Designing a minibinder against a Marinobacter DUF2384 protein

The target was a DUF2384 domain-containing protein from Marinobacter sp. NP-4(2019). Its site combined hydrophobic helical surfaces with charged side chains and exposed loop backbone.

The target sequence, possibly a single domain of the protein: MPRTLQPRIHNLPSALRGAEMNTEDFEKLQAQAYAEVLELFSYDANEVDKWLLERVRGLNYMTPKEALQSEEGISKLRTLIGRLQHGIPT

The starting design, a 90-residue minibinder: SLEELEEHADDLAVFVKYKGEIIRKGKNIDVERLLRQVRNLKRNMRYIYNVAKEEKKSASAEDKKRYEEAIKKAKEVLRRLDELERILSQ

Here is the predicted structure of the unmutated complex.
């Protein structure tokens, strides 16, 4: 991107810029998702550590550890946790 | 859909690989809930298996191959669900 065009990027609608999560809010979301993983495994951190490294079909073959690194990944991870806890509708 | 059921079965298998270790440690009260999920998946997979077998009888040659693949996948998923049920019933 040319440096002379950087100021024009700042003219993007506030709603688009405001949709991105700041670092503090992301870290809270990540910590919440990690806490949900721990709860799913009855707070057995050793088994959680192993599961975090598995490639999971329901995460589009990401590992849960990789999924925790983005808002989108966390959303998929929390959906997966819900399915593992409650099943899928039938 | 068959794909949704396969995905959930795959994800459940990876989950139980580690949750099964927690169950063997005697530290888990979720066994009945997980058994219900596995049994529900088995019922749905048996239904798909039986429908595919019946539909294959009158299918075109091209459709026969599609039904044969579905039958093969359903049988493999059912074997994995039988194993998961065994693990959860220990």
């Amino acid at each position: 991107m040319p440096r002379t065009l950087q100021p024009r990027i700042h003219n993007l609608p506030s709603a688009l810029r405001g949709a991105e999560m700041n670092t503090e809010d992301f870290e809270k979301l990540q910590a919440q998702a990690y806490a949900e993983v721990l709860e799913l495994f009855s707070y057995d951190a050793n088994e959680v550590d192993k599961w975090l490294l598995e490639r999971v079909r329901g995460l589009n073959y990401m590992t849960p550890k990789e999924a925790l690194q983005s808002e989108e990944g966390i959303s998929k991870l929390r959906t997966l946790i819900g399915r593992l806890q409650h099943g899928i509708p039938t | 859909s068959l794909e949704e059921l396969e995905e959930h079965a795959d994800d459940l298998a990876v989950f139980v690989k580690y949750k099964g270790e927690i169950i063997r440690k005697g530290k888990n009260i979720d066994v009945e809930r997980l058994l219900r999920q596995v049994r529900n998946l088995k019922r749905n997979m048996r239904y798909i298996y039986n429908v595919a077998k019946e539909e294959k009888k009158s299918a075109s040659a091209e459709d026969k191959k599609r039904y044969e693949e579905a039958i093969k996948k359903a049988k493999e998923v059912l074997r994995r669900l039988d194993e998961l049920e065994r693990i959860l019933s220990q």

All structures and outcomes here were computed, so better and worse refer to predictions rather than measured affinities.

The binder's first helix initially made most of the contacts. Its acidic early turns faced target Arg57 and Arg83, its middle covered target Leu40, Phe41 and Leu84, and its far end reached target Asp44 and Glu47. Each round mutated the incumbent, meaning the best design so far. Below, target residues are labelled as such, and all others belong to the binder.

Round 1 changed phenylalanine 15 to leucine and valine 77 to alanine, and the variant outperformed the starting design in silico by a wide margin. Leu15 lay against target Leu40, Phe41 and Leu84 just as the ring had, while position 77, in the third helix, made no stable target contact either way. The smaller leucine may have fitted the patch more comfortably, but neither mutation was tested alone. Both were carried forward.

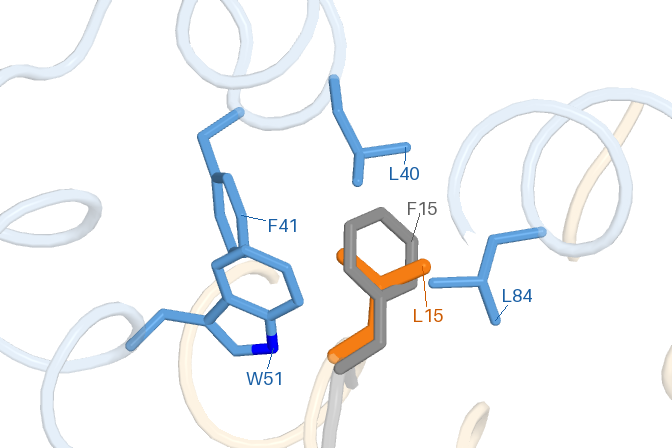
Phenylalanine 15 to leucine, with the old side chain gray, the new one orange, and target Leu40, Phe41, Trp51 and Leu84 blue. Dashes in these pictures mark polar contacts in a single prediction; the discussion ignores those that don't recur across predictions.

Round 2 combined glutamate 7 to aspartate, aspartate 10 to glutamate, glutamate 21 to alanine and asparagine 44 to proline. It underperformed badly in silico. The shorter Asp7 paired with target Arg57 instead of target Arg83, Glu10 lost its position's salt bridge to target Arg57, and Ala21 hardly reached target Glu47. Proline may also have disrupted the second helix.

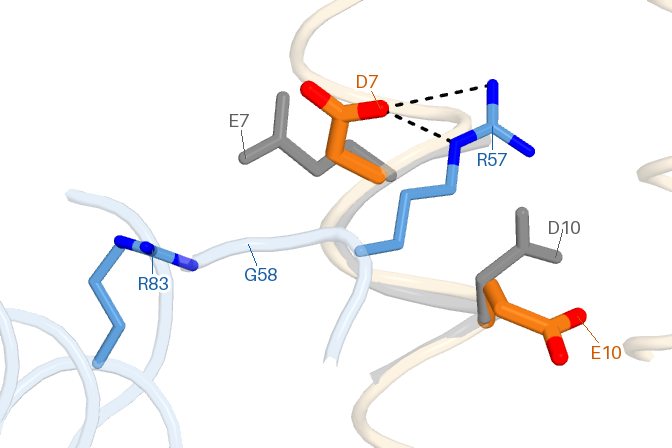
Glutamate 7 to aspartate and aspartate 10 to glutamate, with target Arg57, Gly58 and Arg83.

In round 3, leucine 5 to phenylalanine, glutamate 7 to arginine, aspartate 10 to threonine and aspartate 11 to asparagine together greatly underperformed the incumbent. No reliable binding arrangement was predicted. The original acids had paired with target Arg57 and Arg83, so replacing them and adding a positive charge probably spoiled the electrostatic match.

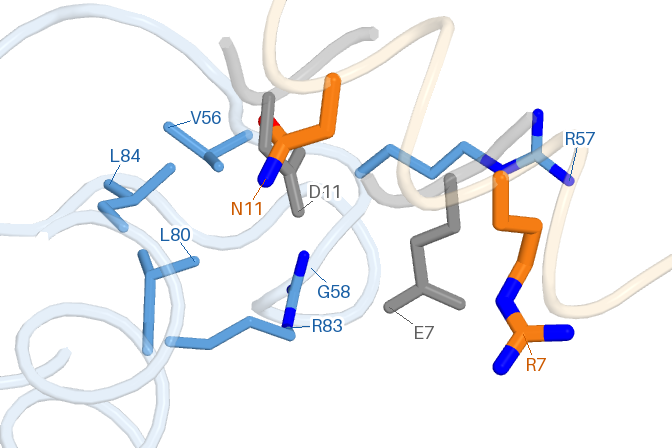
Aspartate 11 to asparagine and glutamate 7 to arginine, overlaid on the earlier pose near target Arg57 and Arg83.

Round 4 tried glutamate 3 to glutamine, leucine 5 to glycine, lysine 27 to aspartate and glutamine 37 to proline. This set heavily underperformed in silico, and its placement was uncertain. Gln37 had hydrogen-bonded to the backbone of target Leu84, Gln85 and Gly87, which proline's side chain cannot do. Lys27, in a loop, had paired with target Asp44, which an aspartate would probably repel.

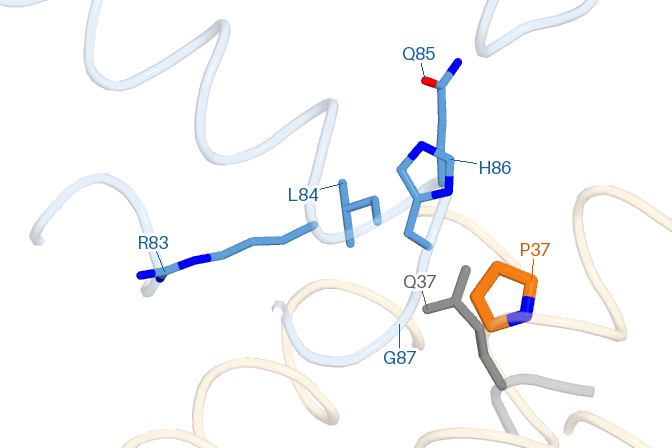
Glutamine 37 to proline, beside target Leu84, Gln85 and Gly87.

Round 5 brought leucine 5 to methionine, aspartate 10 to asparagine, aspartate 11 to valine and isoleucine 29 to asparagine, and underperformed by a large margin. The modelled complex was too uncertain to read. Asp11 had accepted hydrogen bonds from the backbone of target Arg57 and Gly58, and valine's inability to do so was one plausible cause.

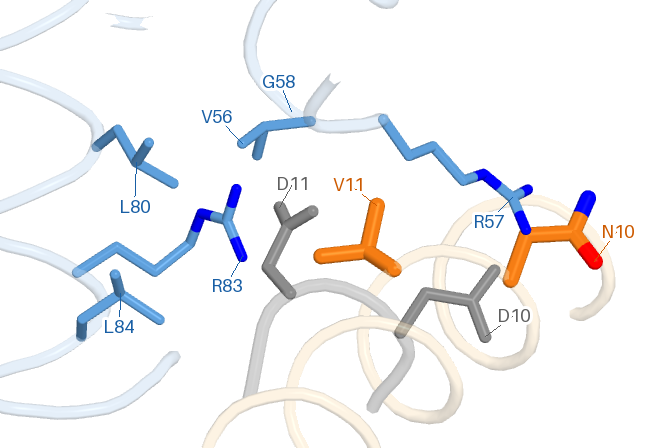
Aspartate 11 to valine and aspartate 10 to asparagine, overlaid on the earlier pose near target Arg57, Gly58 and Arg83.

Round 6 paired aspartate 11 to tryptophan with glutamate 21 to alanine. In silico, the pair underperformed severely. Trp11 found target Leu40 and Trp51 and bonded to the backbone of target Leu80, but the bonds to the target's Arg57 loop vanished and the binder shifted. Ala21 only grazed target Glu47. Extra hydrophobic contact apparently did not repay these losses.

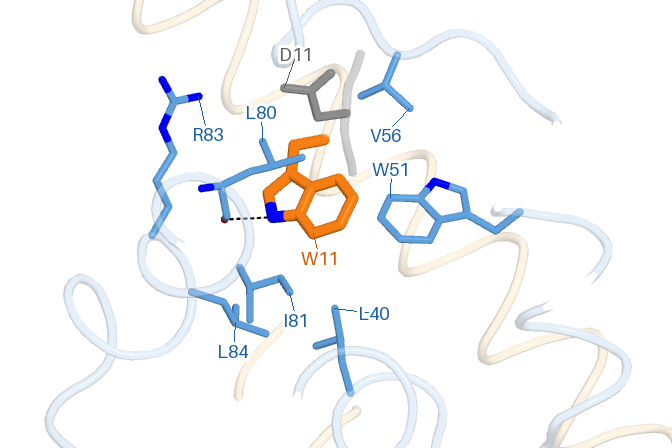
Aspartate 11 to tryptophan, among target Leu40, Trp51 and Leu80.

With leucine 5 to valine and aspartate 11 to glutamate, round 7 greatly underperformed the incumbent. Leu5 had only brushed target Ile88. Glu11 kept the bond to target Gly58 and the salt bridge to target Arg83, but the binder moved, and Glu7 lost its hold on both. Charge alone seemed insufficient at position 11, where the extra methylene may have displaced the helix.

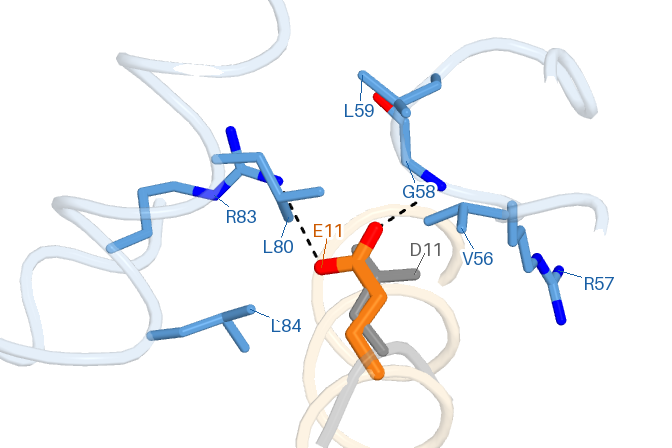
Aspartate 11 to glutamate, with target Val56, Gly58, Leu80 and Arg83.

Round 8 changed lysine 17 to aspartate, isoleucine 22 to lysine, arginine 33 to isoleucine and glutamine 37 to threonine. The variant underperformed sharply in silico and could not be placed with confidence. Lys17 had paired with target Glu54, and Ile22 had covered target Phe41. An acid facing an acid and a charge against an aromatic ring were both plausible liabilities.

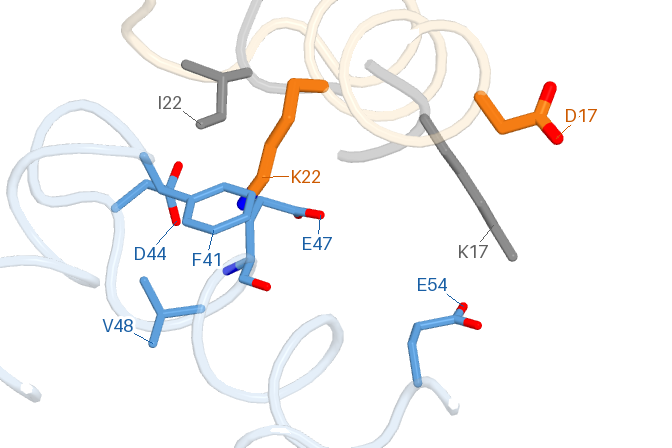
Isoleucine 22 to lysine and lysine 17 to aspartate, overlaid on the earlier pose near target Phe41, Glu47 and Glu54.

Glutamate 7 to methionine and aspartate 11 to leucine made up round 9, which underperformed by a wide margin. No dependable complex emerged. Leucine is close to aspartate in shape, but its side chain cannot accept hydrogen bonds, suggesting that the target's loop needed polar chemistry as well as fit.

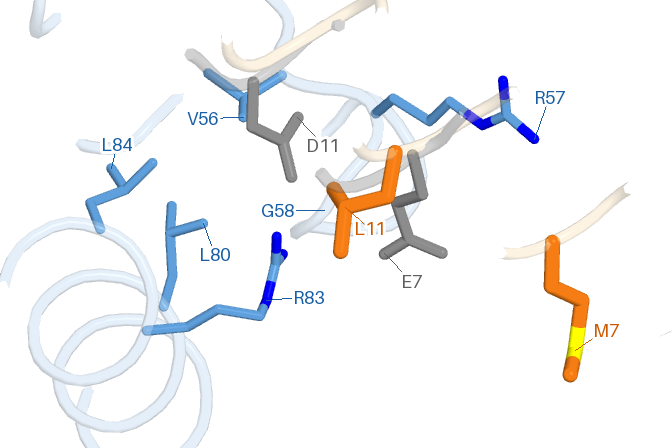
Aspartate 11 to leucine and glutamate 7 to methionine, overlaid on the earlier pose near target Arg57, Gly58 and Arg83.

Round 10 introduced glutamate 6 to arginine and histidine 8 to tyrosine, and badly underperformed in silico. Arg6 put a positive charge close to target Arg57. Tyr8 rested on target Gly87 and Ile88 but lacked histidine's hydrogen bond to target Arg83. Either repulsion or the larger ring could have been responsible.

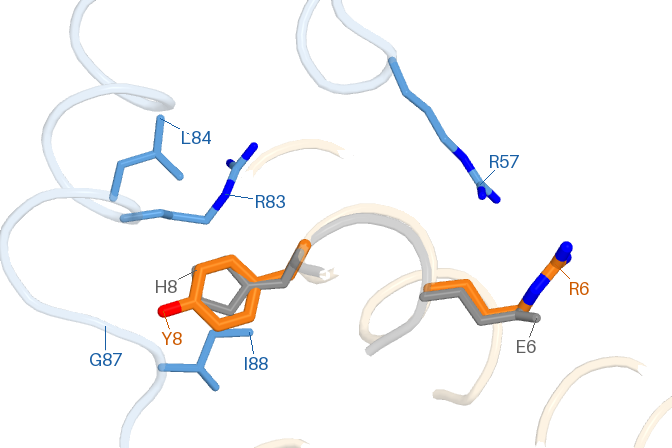
Histidine 8 to tyrosine and glutamate 6 to arginine, with target Arg57, Arg83 and Ile88.

Round 11 tested histidine 8 to alanine, valine 14 to leucine, lysine 72 to arginine and lysine 75 to glutamate. It roughly matched the incumbent in silico and was not kept. Ala8 still touched target Ile88, but the polar links from positions 7, 8 and 11 to target Arg83 disappeared, so these were apparently dispensable. Leu14 reached target Trp51 as well as target Glu54, perhaps compensating. The third-helix mutations made no lasting target contact.

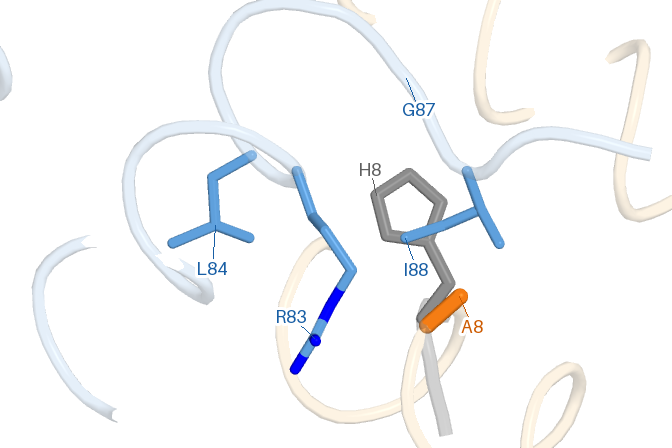
Histidine 8 to alanine, beside target Arg83 and Ile88.

In round 12, histidine 8 to arginine with glutamine 37 to valine underperformed heavily. Arg8 lay against the similarly charged target Arg83, while Val37 gave up glutamine's backbone bonds and found no replacement contact. Repulsion and a lost second-helix foothold may both have contributed.

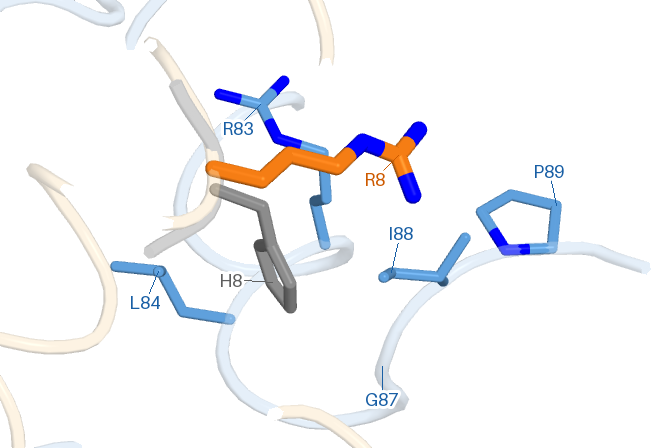
Histidine 8 to arginine, near target Arg83, Leu84 and Ile88.

Round 13 combined glutamate 7 to tyrosine, tyrosine 18 to leucine, glutamate 21 to serine and lysine 27 to asparagine. It greatly underperformed in silico, with no trustworthy geometry to inspect. Tyr18 had spanned target Phe41, Glu47, Lys50 and Trp51 and hydrogen-bonded to target Glu54. Leucine probably could not fill that role, though the other mutations also replaced contacting residues.

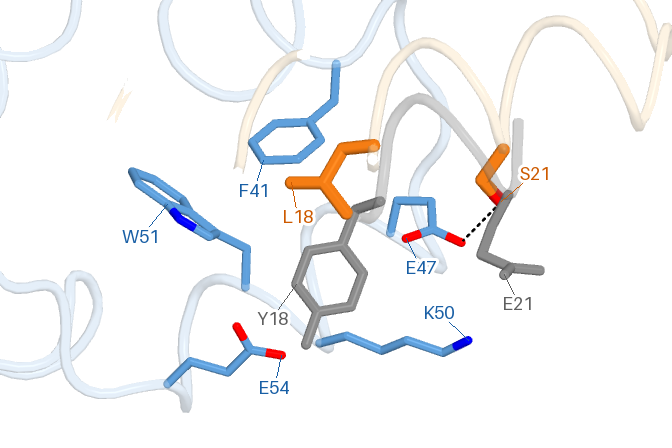
Tyrosine 18 to leucine and glutamate 21 to serine, with target Phe41, Glu47, Trp51 and Glu54.

Round 14, aspartate 11 to tyrosine plus lysine 27 to histidine, underperformed severely. The prediction left the binder's position unresolved. A bulky ring likely fitted poorly where aspartate had met the target backbone, and mostly neutral histidine would be a poorer partner than lysine for target Asp44.

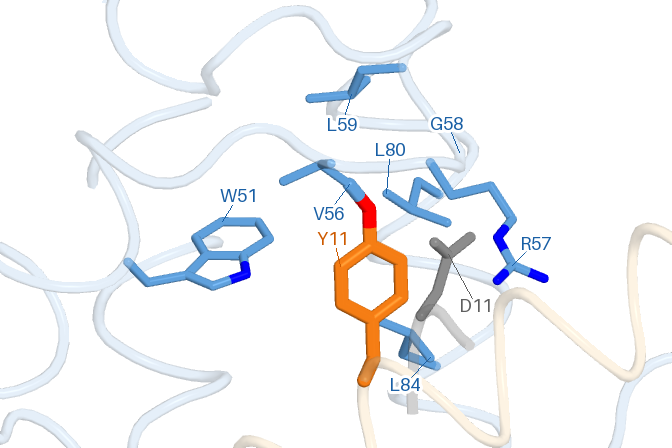
Aspartate 11 to tyrosine, near target Trp51, Arg57, Gly58 and Leu80.

Round 15 changed glutamate 7 to alanine, leucine 15 to proline, tyrosine 18 to phenylalanine and isoleucine 22 to alanine. In silico it underperformed by a large margin. The binder shifted, Pro15 retained only target Leu40, Phe18 lacked the hydroxyl that had bonded to target Glu54, and Ala22 no longer reached target Phe41. Proline may also have distorted the main contact helix.

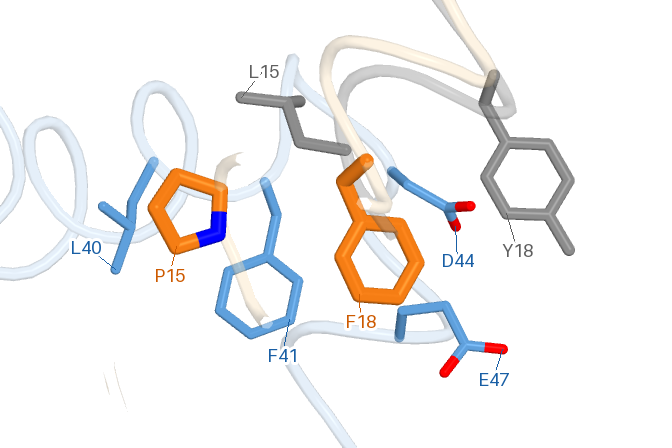
Tyrosine 18 to phenylalanine and leucine 15 to proline, with the old binder overlaid on the new pose near target Leu40, Phe41 and Glu47.

Round 16 paired isoleucine 29 to arginine with glutamine 37 to asparagine and underperformed, though less drastically. Arg29 lost isoleucine's contact with target Ser42. The shorter Asn37 bonded to the backbone of target Arg83 and Leu84 but no longer reached target Gln85 or Gly87, so it seemed only a partial substitute.

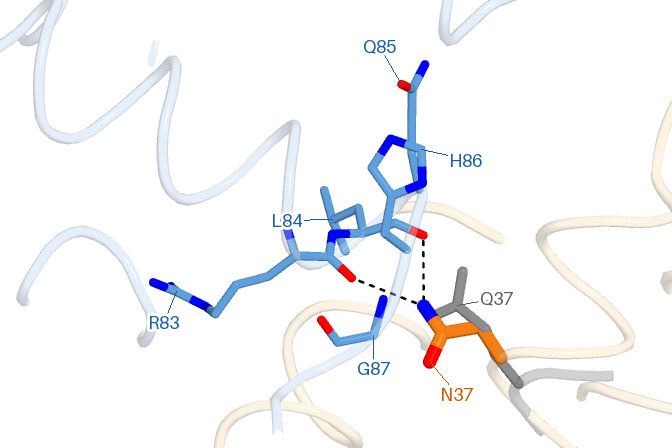
Glutamine 37 to asparagine, beside target Arg83, Leu84, Gln85 and Gly87.

Round 17 combined leucine 12 to phenylalanine, valine 14 to leucine, glutamate 21 to arginine and glutamine 37 to phenylalanine. It outperformed the incumbent in silico. Where Leu12 had touched only target Leu84, Phe12 also covered target Arg83 and Ile88. Leu14 again reached target Trp51, and Arg21 replaced an acid beside target Glu47 with a salt bridge, despite nearby target Lys50. Phe37 traded backbone bonds for packing against target Leu40 and Gln85.

Broader hydrophobic coverage and the new charge pair plausibly outweighed the loss of the salt bridges to target Arg83 and of Asp11's bond to target Arg57. No mutation could be credited alone, and all four were carried forward.

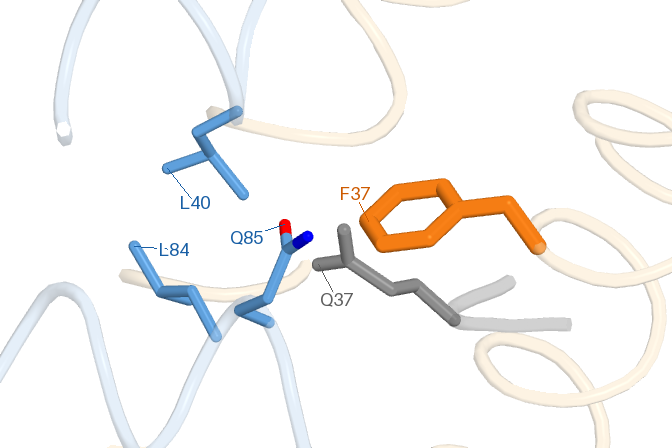
Glutamine 37 to phenylalanine, with the old binder overlaid on the new pose near target Leu40, Leu84 and Gln85.

Round 18 tried glutamate 6 to valine, glutamate 7 to alanine, tyrosine 18 to glutamine and leucine 34 to phenylalanine, and underperformed the new incumbent. Val6 could not keep the salt bridge to target Arg57. Gln18 still touched target Phe41 and Trp51 and bonded to target Glu47, but lost target Lys50 and Glu54. Its new bonds and Phe34's contact with target Ser42 apparently fell short of compensating.

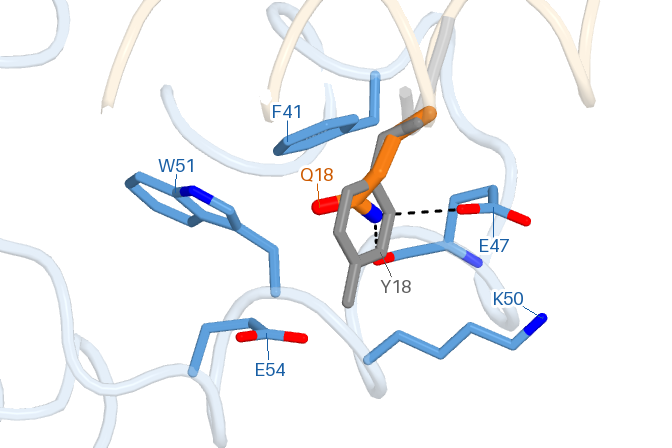
Tyrosine 18 to glutamine, among target Phe41, Glu47, Lys50, Trp51 and Glu54.

Round 19 introduced aspartate 11 to glutamine, leucine 14 to lysine, lysine 19 to phenylalanine and phenylalanine 37 to alanine. The set underperformed heavily in silico and yielded no credible complex. Asp11 had bonded to target Gly58 and Lys19 to target Leu40 and Ser42, while Leu14 and Phe37 had supplied hydrophobic packing, so several supports were probably weakened at once.

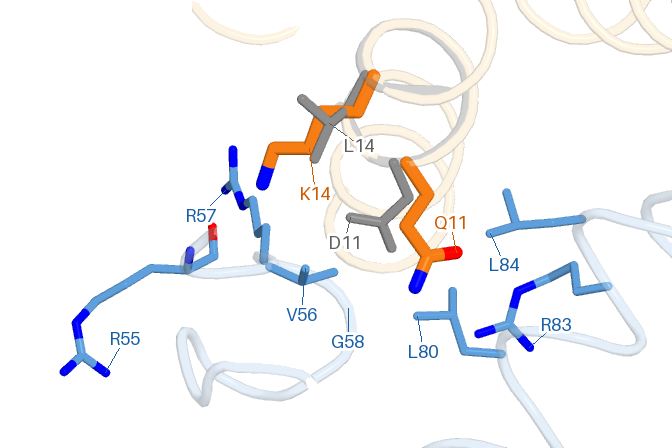
Aspartate 11 to glutamine and leucine 14 to lysine, overlaid on the earlier pose near target Val56, Gly58 and Leu80.

The best design was the round 17 variant, which also carried both round 1 mutations. It far outperformed the starting design in silico, and its interface was predicted with confidence.

Its sequence: SLEELEEHADDFALLVKYKGRIIRKGKNIDVERLLRFVRNLKRNMRYIYNVAKEEKKSASAEDKKRYEEAIKKAKEALRRLDELERILSQ

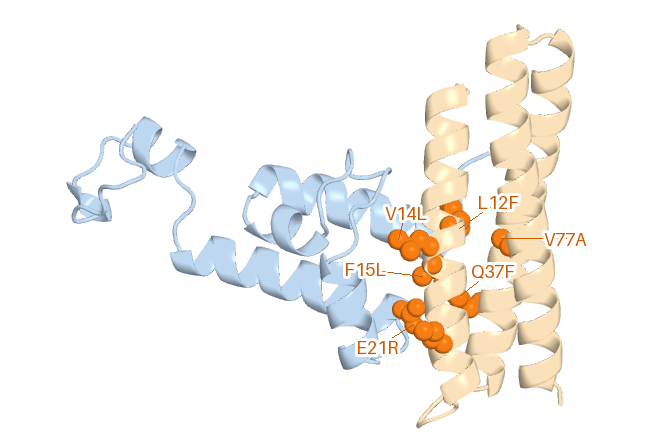
The whole final complex, with the target pale blue, the binder pale orange and side chains changed from the start as orange spheres.

Overall, the predictions favored a first helix with acids at positions 6, 7 and 10 facing target Arg57, and specifically aspartate at 11, against the backbone of target Gly58. Every variant replacing Asp11 did far worse, even with glutamate, although each carried other mutations. Over target Leu40, Phe41, Trp51, Leu84 and Ile88, the favored combination was hydrophobic: Phe12, Leu14, Leu15 and Ile22, joined by Phe37 from the second helix. Tyrosine suited position 18, offering both a broad ring and a hydroxyl for target Glu54. Further along, Lys19 supplied hydrogen bonds, while Arg21 and Lys25 complemented the acidic patch of target Asp44 and Glu47.

The predictions disfavored variants with positive charges beside the target's arginines, prolines within helices, or small side chains at positions 22 and 37. Because mutations always came in groups, these preferences are best read as applying to combinations.